# Substitutions in a minibinder against a CGNR zinc finger protein

The target is a CGNR zinc finger domain-containing protein from Hyphomicrobiales, or possibly one domain of it. Its binding site is formed mainly by helices, with neighboring strands and loops.

Target sequence: MSVSWINDLIDRYGMTYPRAITERDITERDRDRLHEIAKEFRVIFSMPQDELANFSNAVLEKTRFSPRIMNHGGSGWHIHYYDDFSFDERIRSNTAMSIMSLIIHGEAGRLKTCKAETCGNVFVDTTRNASKVYCDVKTCGNRAHVANFRAKAQNSTPF

The starting minibinder has 68 residues and two helices: MEDEEDDEEVERLAIILKLLYLKFLIVQLKIRRDRSDDEEEREEIEKQIEELEREYEEAKKELKKLER

A model of the two together, with the target as the first chain:
Amino acid sequence: MSVSWINDLIDRYGMTYPRAITERDITERDRDRLHEIAKEFRVIFSMPQDELANFSNAVLEKTRFSPRIMNHGGSGWHIHYYDDFSFDERIRSNTAMSIMSLIIHGEAGRLKTCKAETCGNVFVDTTRNASKVYCDVKTCGNRAHVANFRAKAQNSTPF
Amino acid sequence: MEDEEDDEEVERLAIILKLLYLKFLIVQLKIRRDRSDDEEEREEIEKQIEELEREYEEAKKELKKLER
């Protein structure tokens, strides 16, 4: 798995990020940490909103998250959320901030688990009306439709 | 070395975390754009939004490849 997207985002938007120390390649240790973080964050796709808010706060409490108000060269006062974070602190805090932004903007419901009975994949619904039910309509959606058709064809009538 | 299925599931989650982060950046840039009175600043922010939206769509395509 590639994690080079983190360095690429730092290069293009470094003024909005804590300094990542260097523009070097992501190490194998960084990859292992990203994998651990991904496993830890899987639960957010099945949390109600108040639990999601508590989860996000707990994540930030465990990091060296230290927001500061700053005025860079007269560009205006703003909050600077993360400085000199390690790789995993940066990913955890960025993810927690992303979750908080979803909650604040009424978008937390876009964190979904696929409704296909045998799938259970997690996904982010990016459709305009947040109407997606399956992680992939062409695979999981088709399987669900086939299963419903077979149930009806065998004189089974689920409500 | 873990099973290929476990690596694929973790890779899916890692890409999903990337999508969440890109969405966060896009929202923050849209807020800055909407608050800006400077046309040059708004145009620069708009370019940044377009680039991030392109990367968001590319990450979605990458996620689809893991489903096949």

Every structure and outcome here reflects a computed view of the interface, and none comes from a laboratory measurement. Each candidate is made from the best design so far, called the template, and compared with it.

## The first helix and the N-terminal loop

What does Ile16Leu/Glu55Tyr do, with one substitution in each helix?

Predicted affinity rises sharply, and this candidate becomes the template. The binder shifts, and Leu16 keeps isoleucine's contacts with target Phe45 and Val122 while also reaching Phe123 and Val124. Position 55 trades a salt bridge with target Arg12 for packing against Arg12 and Met15. Leucine's shape may suit the hydrophobic strand better, but this pair alone cannot assign the credit.

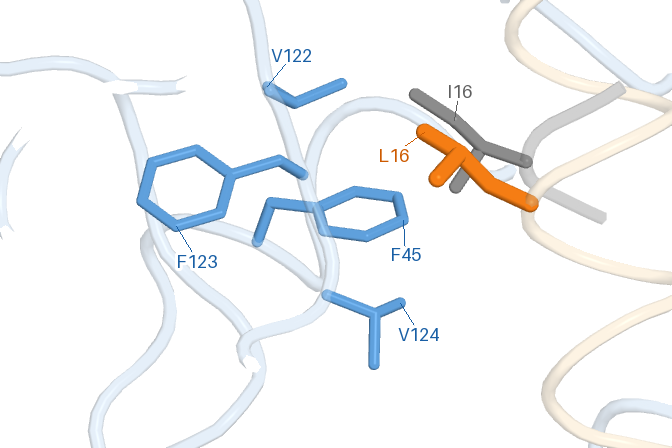
Ile16Leu, with the old side chain in gray, the new one in orange, and target Phe45, Val122, Phe123 and Val124 in blue. These views use one predicted model apiece and draw its polar contacts as dashes; some don't hold up in repeat predictions, and the text doesn't count them.

How does Glu11Asp/Leu20Tyr fare?

It is strongly disfavored by the calculation. The shorter Asp11 loses glutamate's hydrogen bond and packing with target Trp5. In a shifted pose, Tyr20 meets target Phe41 and Val122, whereas leucine lies against Leu111 and Val124. Either change could be responsible.

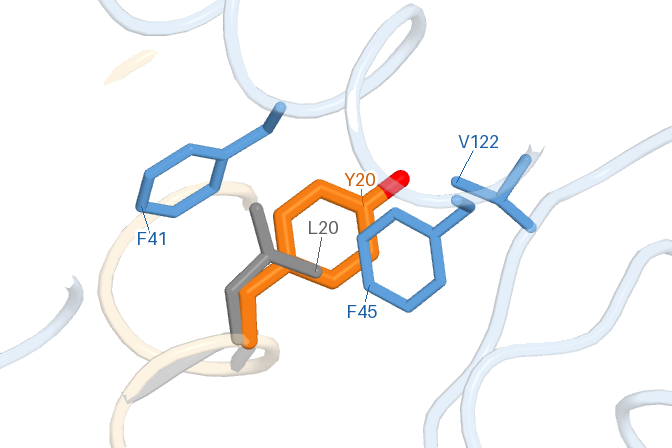
Leu20Tyr near target Phe41, Phe45 and Val122, with the old binder overlaid on the new pose.

What happens with Glu9Ala?

The candidate ranks lower. Alanine cannot keep the salt bridge to target Arg42, and the binder moves, suggesting that this charge pair helps position the first helix.

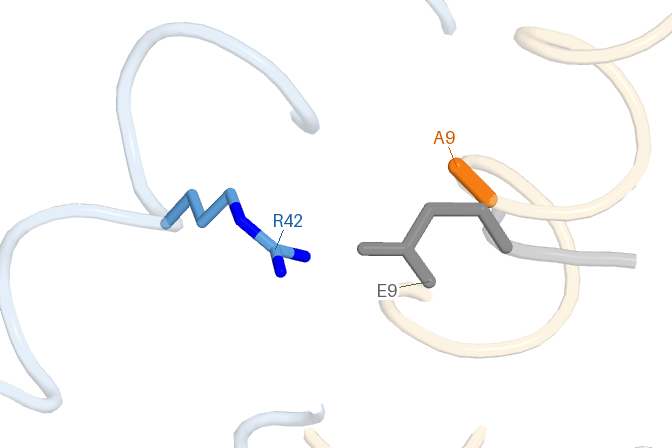
Glu9Ala beside target Arg42.

And with Glu2Tyr, in the N-terminal loop?

This substitution is predicted to be beneficial and joins the template. Glutamate has no lasting partner, while tyrosine hydrogen-bonds to target Asp32 and rests against Asp32 and His35. A neutral ring with a hydroxyl probably suits this acidic neighbor better than another negative charge.

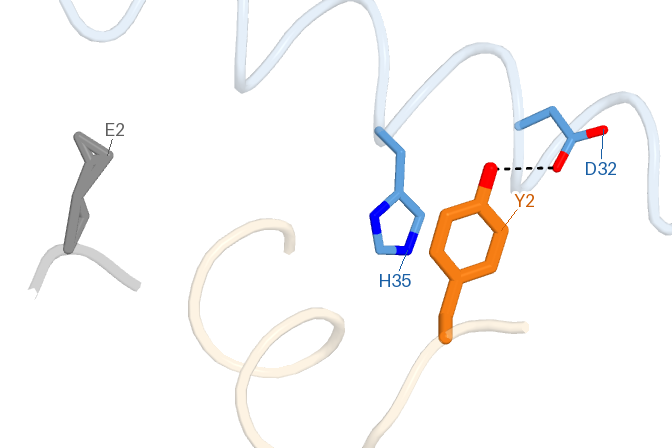
Glu2Tyr near target Asp32 and His35, with the old binder overlaid on the new pose.

## Polar edges and nearby packing

Where does Glu11Asp/Glu67Ala rank?

It ranks below the template. Asp11 leaves target Trp5 and hydrogen-bonds to His35, while binder Asp7 loses its own bond to that histidine as the pose shifts. At the end of the second helix, Ala67 removes a negative charge near target Asp136 but hardly reaches it. Any relief of repulsion seems outweighed by the losses.

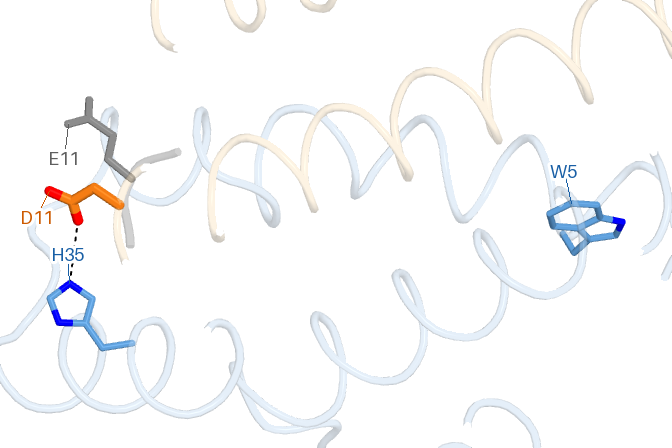
Glu11Asp with target Trp5 and His35.

What is the effect of Lys18Tyr/Glu67Asn?

The pair is predicted to be neutral and is not kept. Tyr18 lies against target Tyr13, as lysine does. Asn67 gives up both the charge repulsion and the packing at target Asp136, changes that may offset each other.

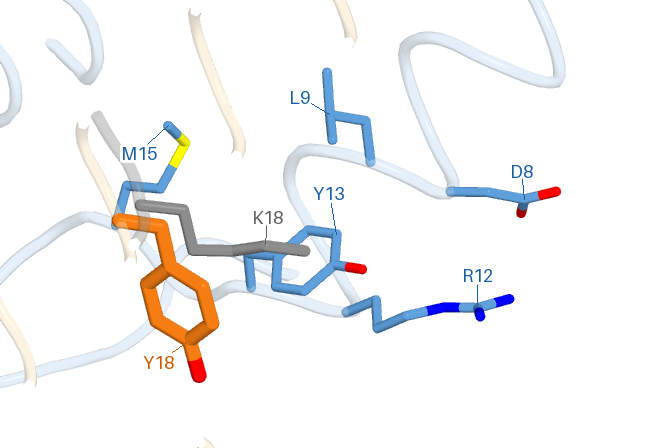
Lys18Tyr among target Asp8, Leu9, Arg12, Tyr13 and Met15.

How does the calculation judge Leu13Gly?

Predicted affinity falls steeply. Leucine sits against target Ala38 and Val122, whereas glycine only grazes the target, and the binder adopts another pose. Removing the side chain probably costs hydrophobic packing, and glycine may also loosen the first helix.

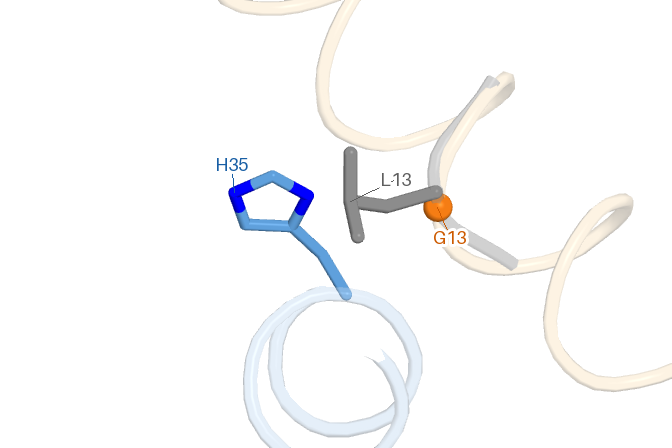
Leu13Gly near target His35, with the old binder overlaid on the new pose.

What comes of Glu9Tyr?

It is disfavored. Tyrosine contacts target Ala38 and Arg42 and hydrogen-bonds to the arginine, but it cannot form a salt bridge. Since alanine also ranks lower, the negative charge appears to matter more than bulk here.

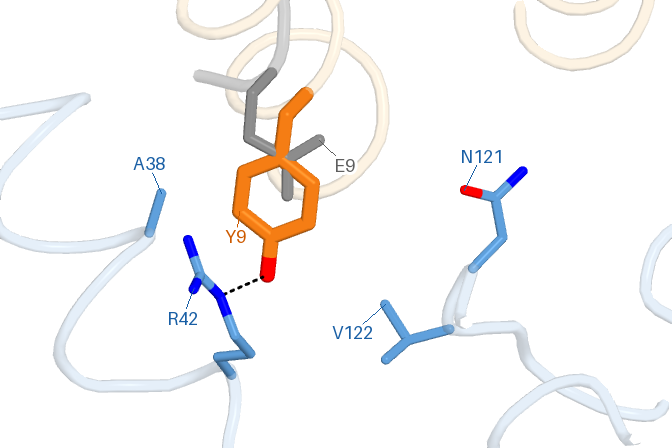
Glu9Tyr with target Ala38, Arg42, Asn121 and Val122.

What if Tyr55Glu restores the starting residue?

The ranking hardly moves, and the template keeps Tyr55. By now the tyrosine only brushes target Arg12, and glutamate finds no stable partner. This points to Leu16 as the likely source of the first candidate's gain.

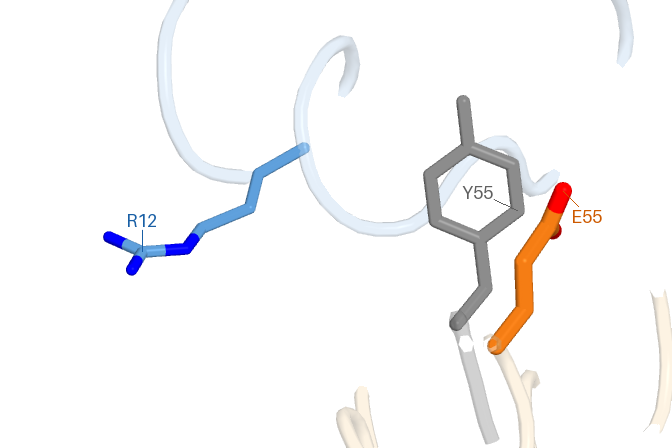
Tyr55Glu near target Arg12.

## The hydrophobic face and its borders

How does Leu22Val/Leu25Phe/Glu58Asn compare?

It ranks far lower, and the calculation cannot place the binder reliably. In the template, Leu22 and Leu25 make no persistent target contact, while Glu58 on the second helix forms a salt bridge with target Arg12. Losing that bridge or disturbing the binder's fold could be the cause, but there are no dependable new contacts to judge by.

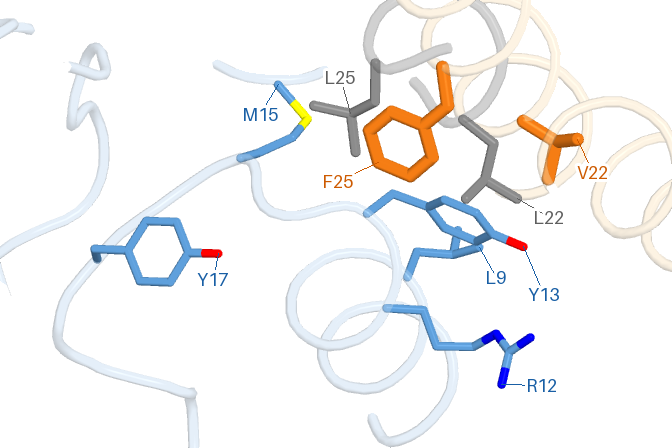
Leu22Val/Leu25Phe with target Leu9, Arg12, Tyr13, Met15 and Tyr17.

What does Phe24Val do, late in the first helix?

It is predicted to be strongly deleterious. Phenylalanine spans target Met97, Ser98 and Ser101, but valine reaches only the serines, and binder Leu20 slips from target Val124 toward Ser98 and Leu102. A short, branched side chain seems unable to cover this stretch of helix.

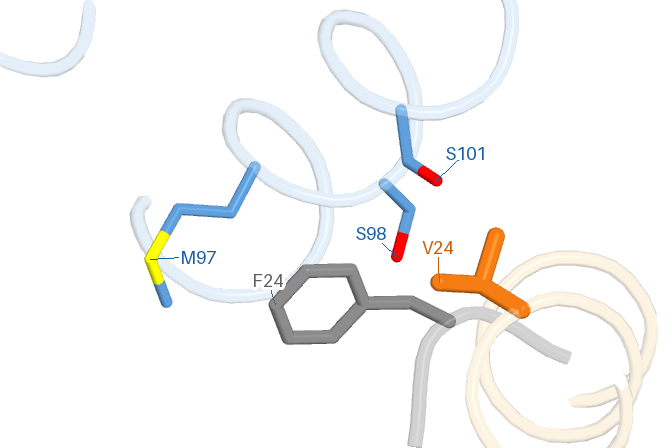
Phe24Val against target Met97, Ser98 and Ser101.

What about Leu16Glu?

The calculation strongly disfavors it. Leucine's contacts with target Phe45, Val122 and Phe123 vanish, and the binder docks differently. Burying a carboxylate in this nonpolar patch is probably too costly.

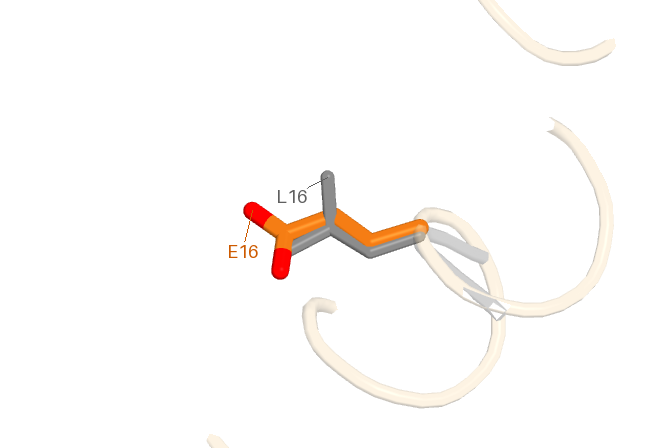
Leu16Glu, with the old binder overlaid on the new pose and no target residue near enough to draw.

Where does Glu11Met/Leu20Asn/Tyr21Met land?

It ranks far below the template. In a shifted pose, Met11 lacks glutamate's hold on target Trp5. Asn20 meets target Phe41, giving up leucine's packing with Leu111 and Val124 and a backbone hydrogen bond to Ser98. Met21 only skims target Ile91 and Asn94, whereas tyrosine rests on Tyr13 and Asn94. A polar residue at position 20 is a plausible cause, though it is not tested alone.

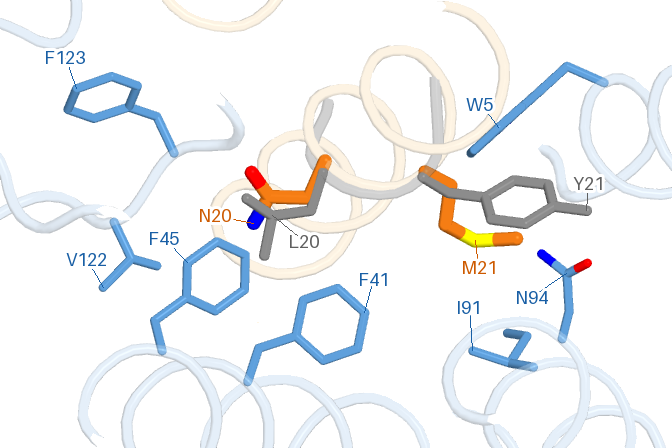
Leu20Asn/Tyr21Met near target Phe41, Ile91 and Asn94, with the old binder overlaid on the new pose.

What happens with Val10Thr/Glu11Met/Glu67Asn?

Predicted affinity rises, and all three substitutions enter the template. Thr10, similar in shape to valine, keeps the contacts with target Met1, Leu34, His35 and Ala38 and adds a hydrogen bond to His35. Met11 loses the hydrogen bond to target Trp5 but nestles against Trp5 and Met1. Asn67 meets target Asp136 and Val137 without a repelling charge. Each change is chemically reasonable, but none is isolated.

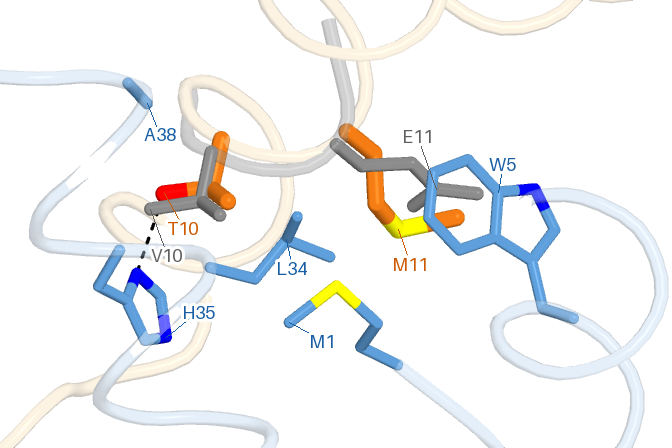
Val10Thr/Glu11Met with target Met1, Trp5, Leu34, His35 and Ala38.

## The second helix and the central contacts

How does Glu62Lys/Lys64Ala fare?

It is predicted to be neutral, so the template stands. Position 62 exchanges a glancing contact with target Trp5 for one with target Asp8, and position 64 has no regular partner in either form. Both seem peripheral.

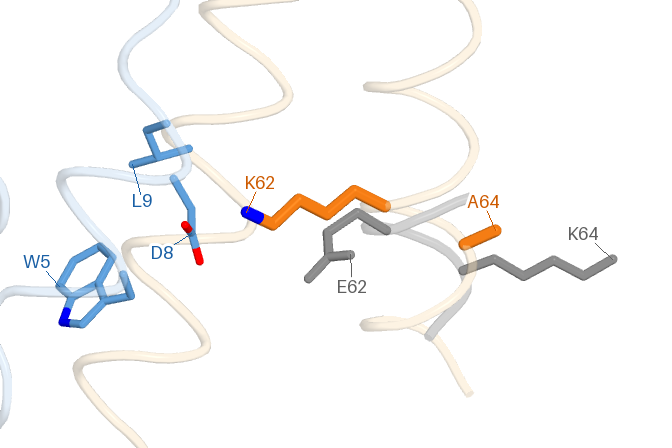
Glu62Lys/Lys64Ala with target Trp5, Asp8 and Leu9.

What does Leu17Phe change?

Predicted affinity stays about level, and leucine remains. The ring keeps leucine's contacts with target Phe41 and Thr95 and extends to Ile37 and Ala38. The site apparently accepts the larger residue, though leucine may already fill it adequately.

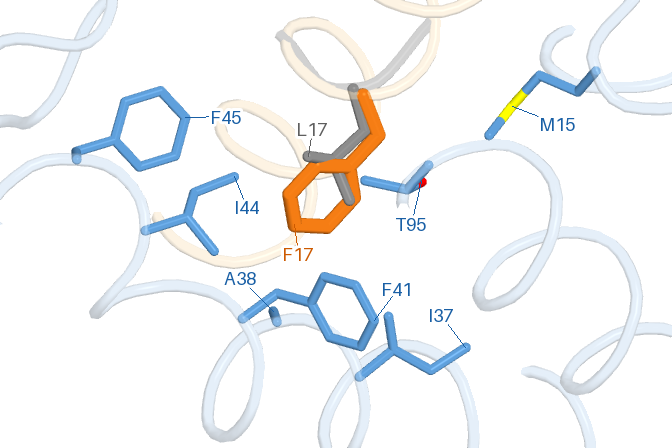
Leu17Phe among target Ile37, Ala38, Phe41 and Thr95.

How is Ala14Leu/Tyr56Trp/Glu62Lys judged?

It is neither favored nor disfavored, and is set aside. Leu14 reaches beyond target Leu9 to Trp5, Leu34 and Ile37, while binder Thr10 loses touch with Leu34. Trp56 meets target Thr126 more fully than tyrosine does, and Lys62 now forms a salt bridge with target Asp8. The contacts do not explain the lack of gain.

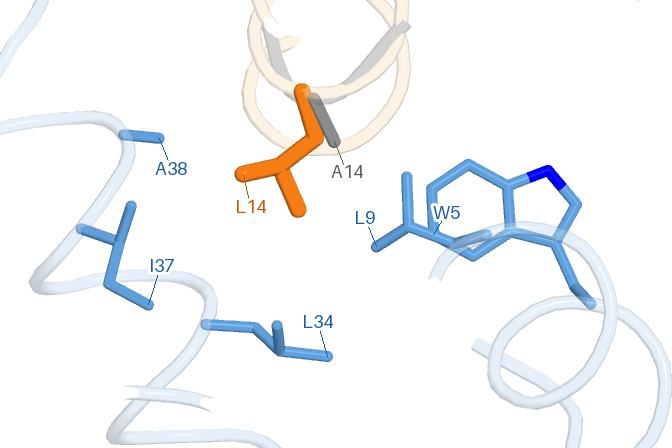
Ala14Leu with target Trp5, Leu9, Leu34, Ile37 and Ala38.

What is the effect of Phe24Met/Tyr56Trp?

The candidate ranks alongside the template and is not adopted. Trp56 again rests on target Thr126. Met24, unlike valine, preserves the contacts with target Met97, Ser98 and Ser101, suggesting that reach matters more than aromaticity here.

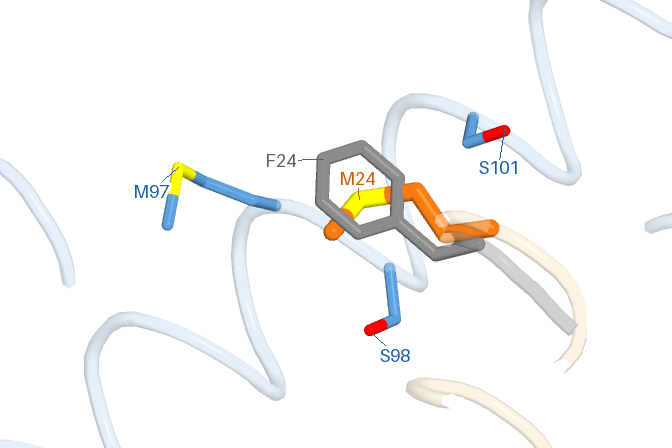
Phe24Met against target Met97, Ser98 and Ser101.

And Ala14Leu on its own?

It is predicted to be neutral, and alanine stays. Leucine adds target Trp5 and Leu34 to alanine's contact with Leu9, so there appears to be room here but little reward for filling it.

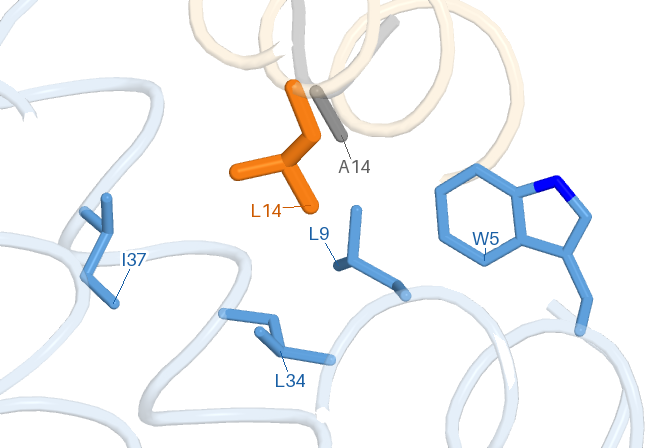
Ala14Leu beside target Trp5, Leu9, Leu34 and Ile37.

## The whole interface

The best design carries Glu2Tyr/Val10Thr/Glu11Met/Ile16Leu/Glu55Tyr/Glu67Asn. It ranks far higher than the start, and its interface is predicted with confidence.

Final sequence: MYDEEDDEETMRLAILLKLLYLKFLIVQLKIRRDRSDDEEEREEIEKQIEELERYYEEAKKELKKLNR

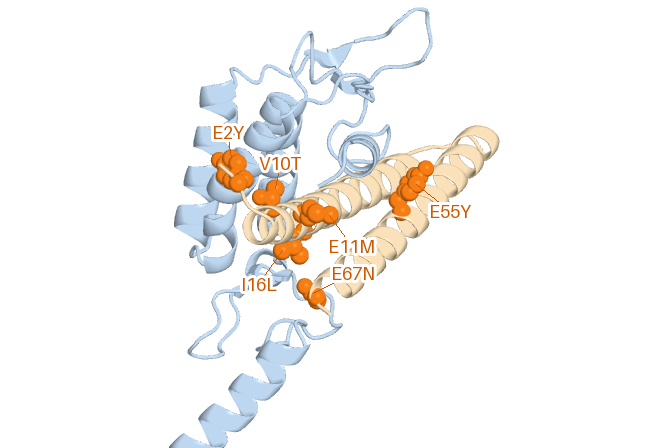
The final complex, with the target in pale blue, the binder in pale orange, and side chains that differ from the start as orange spheres.

The predictions favor a binder whose first helix carries the interface on a hydrophobic face. Leu13 and Leu16 cover the target patch around Ala38, Phe45 and Val122, and a long nonpolar residue at 24, phenylalanine or methionine, reaches target Met97. Leu20 and Tyr21 also look worth keeping, though they are changed only alongside other residues.

Around this face, the calculation prefers glutamate at 9 opposite target Arg42 and tyrosine at 2 beside target Asp32 and His35. Binder Thr10, Met11 and Asn67 are favored as a group. Positions 14, 17, 18, 55, 56, 62 and 64 tolerate the substitutions tried without clear benefit, even when contacts are added.

The predictions argue against glycine at 13, a buried negative charge at 16, a short side chain at 24 and loss of the charge at 9. Aspartate at 11 and the Leu22Val/Leu25Phe/Glu58Asn combination also warrant caution, although the individual effects remain unresolved.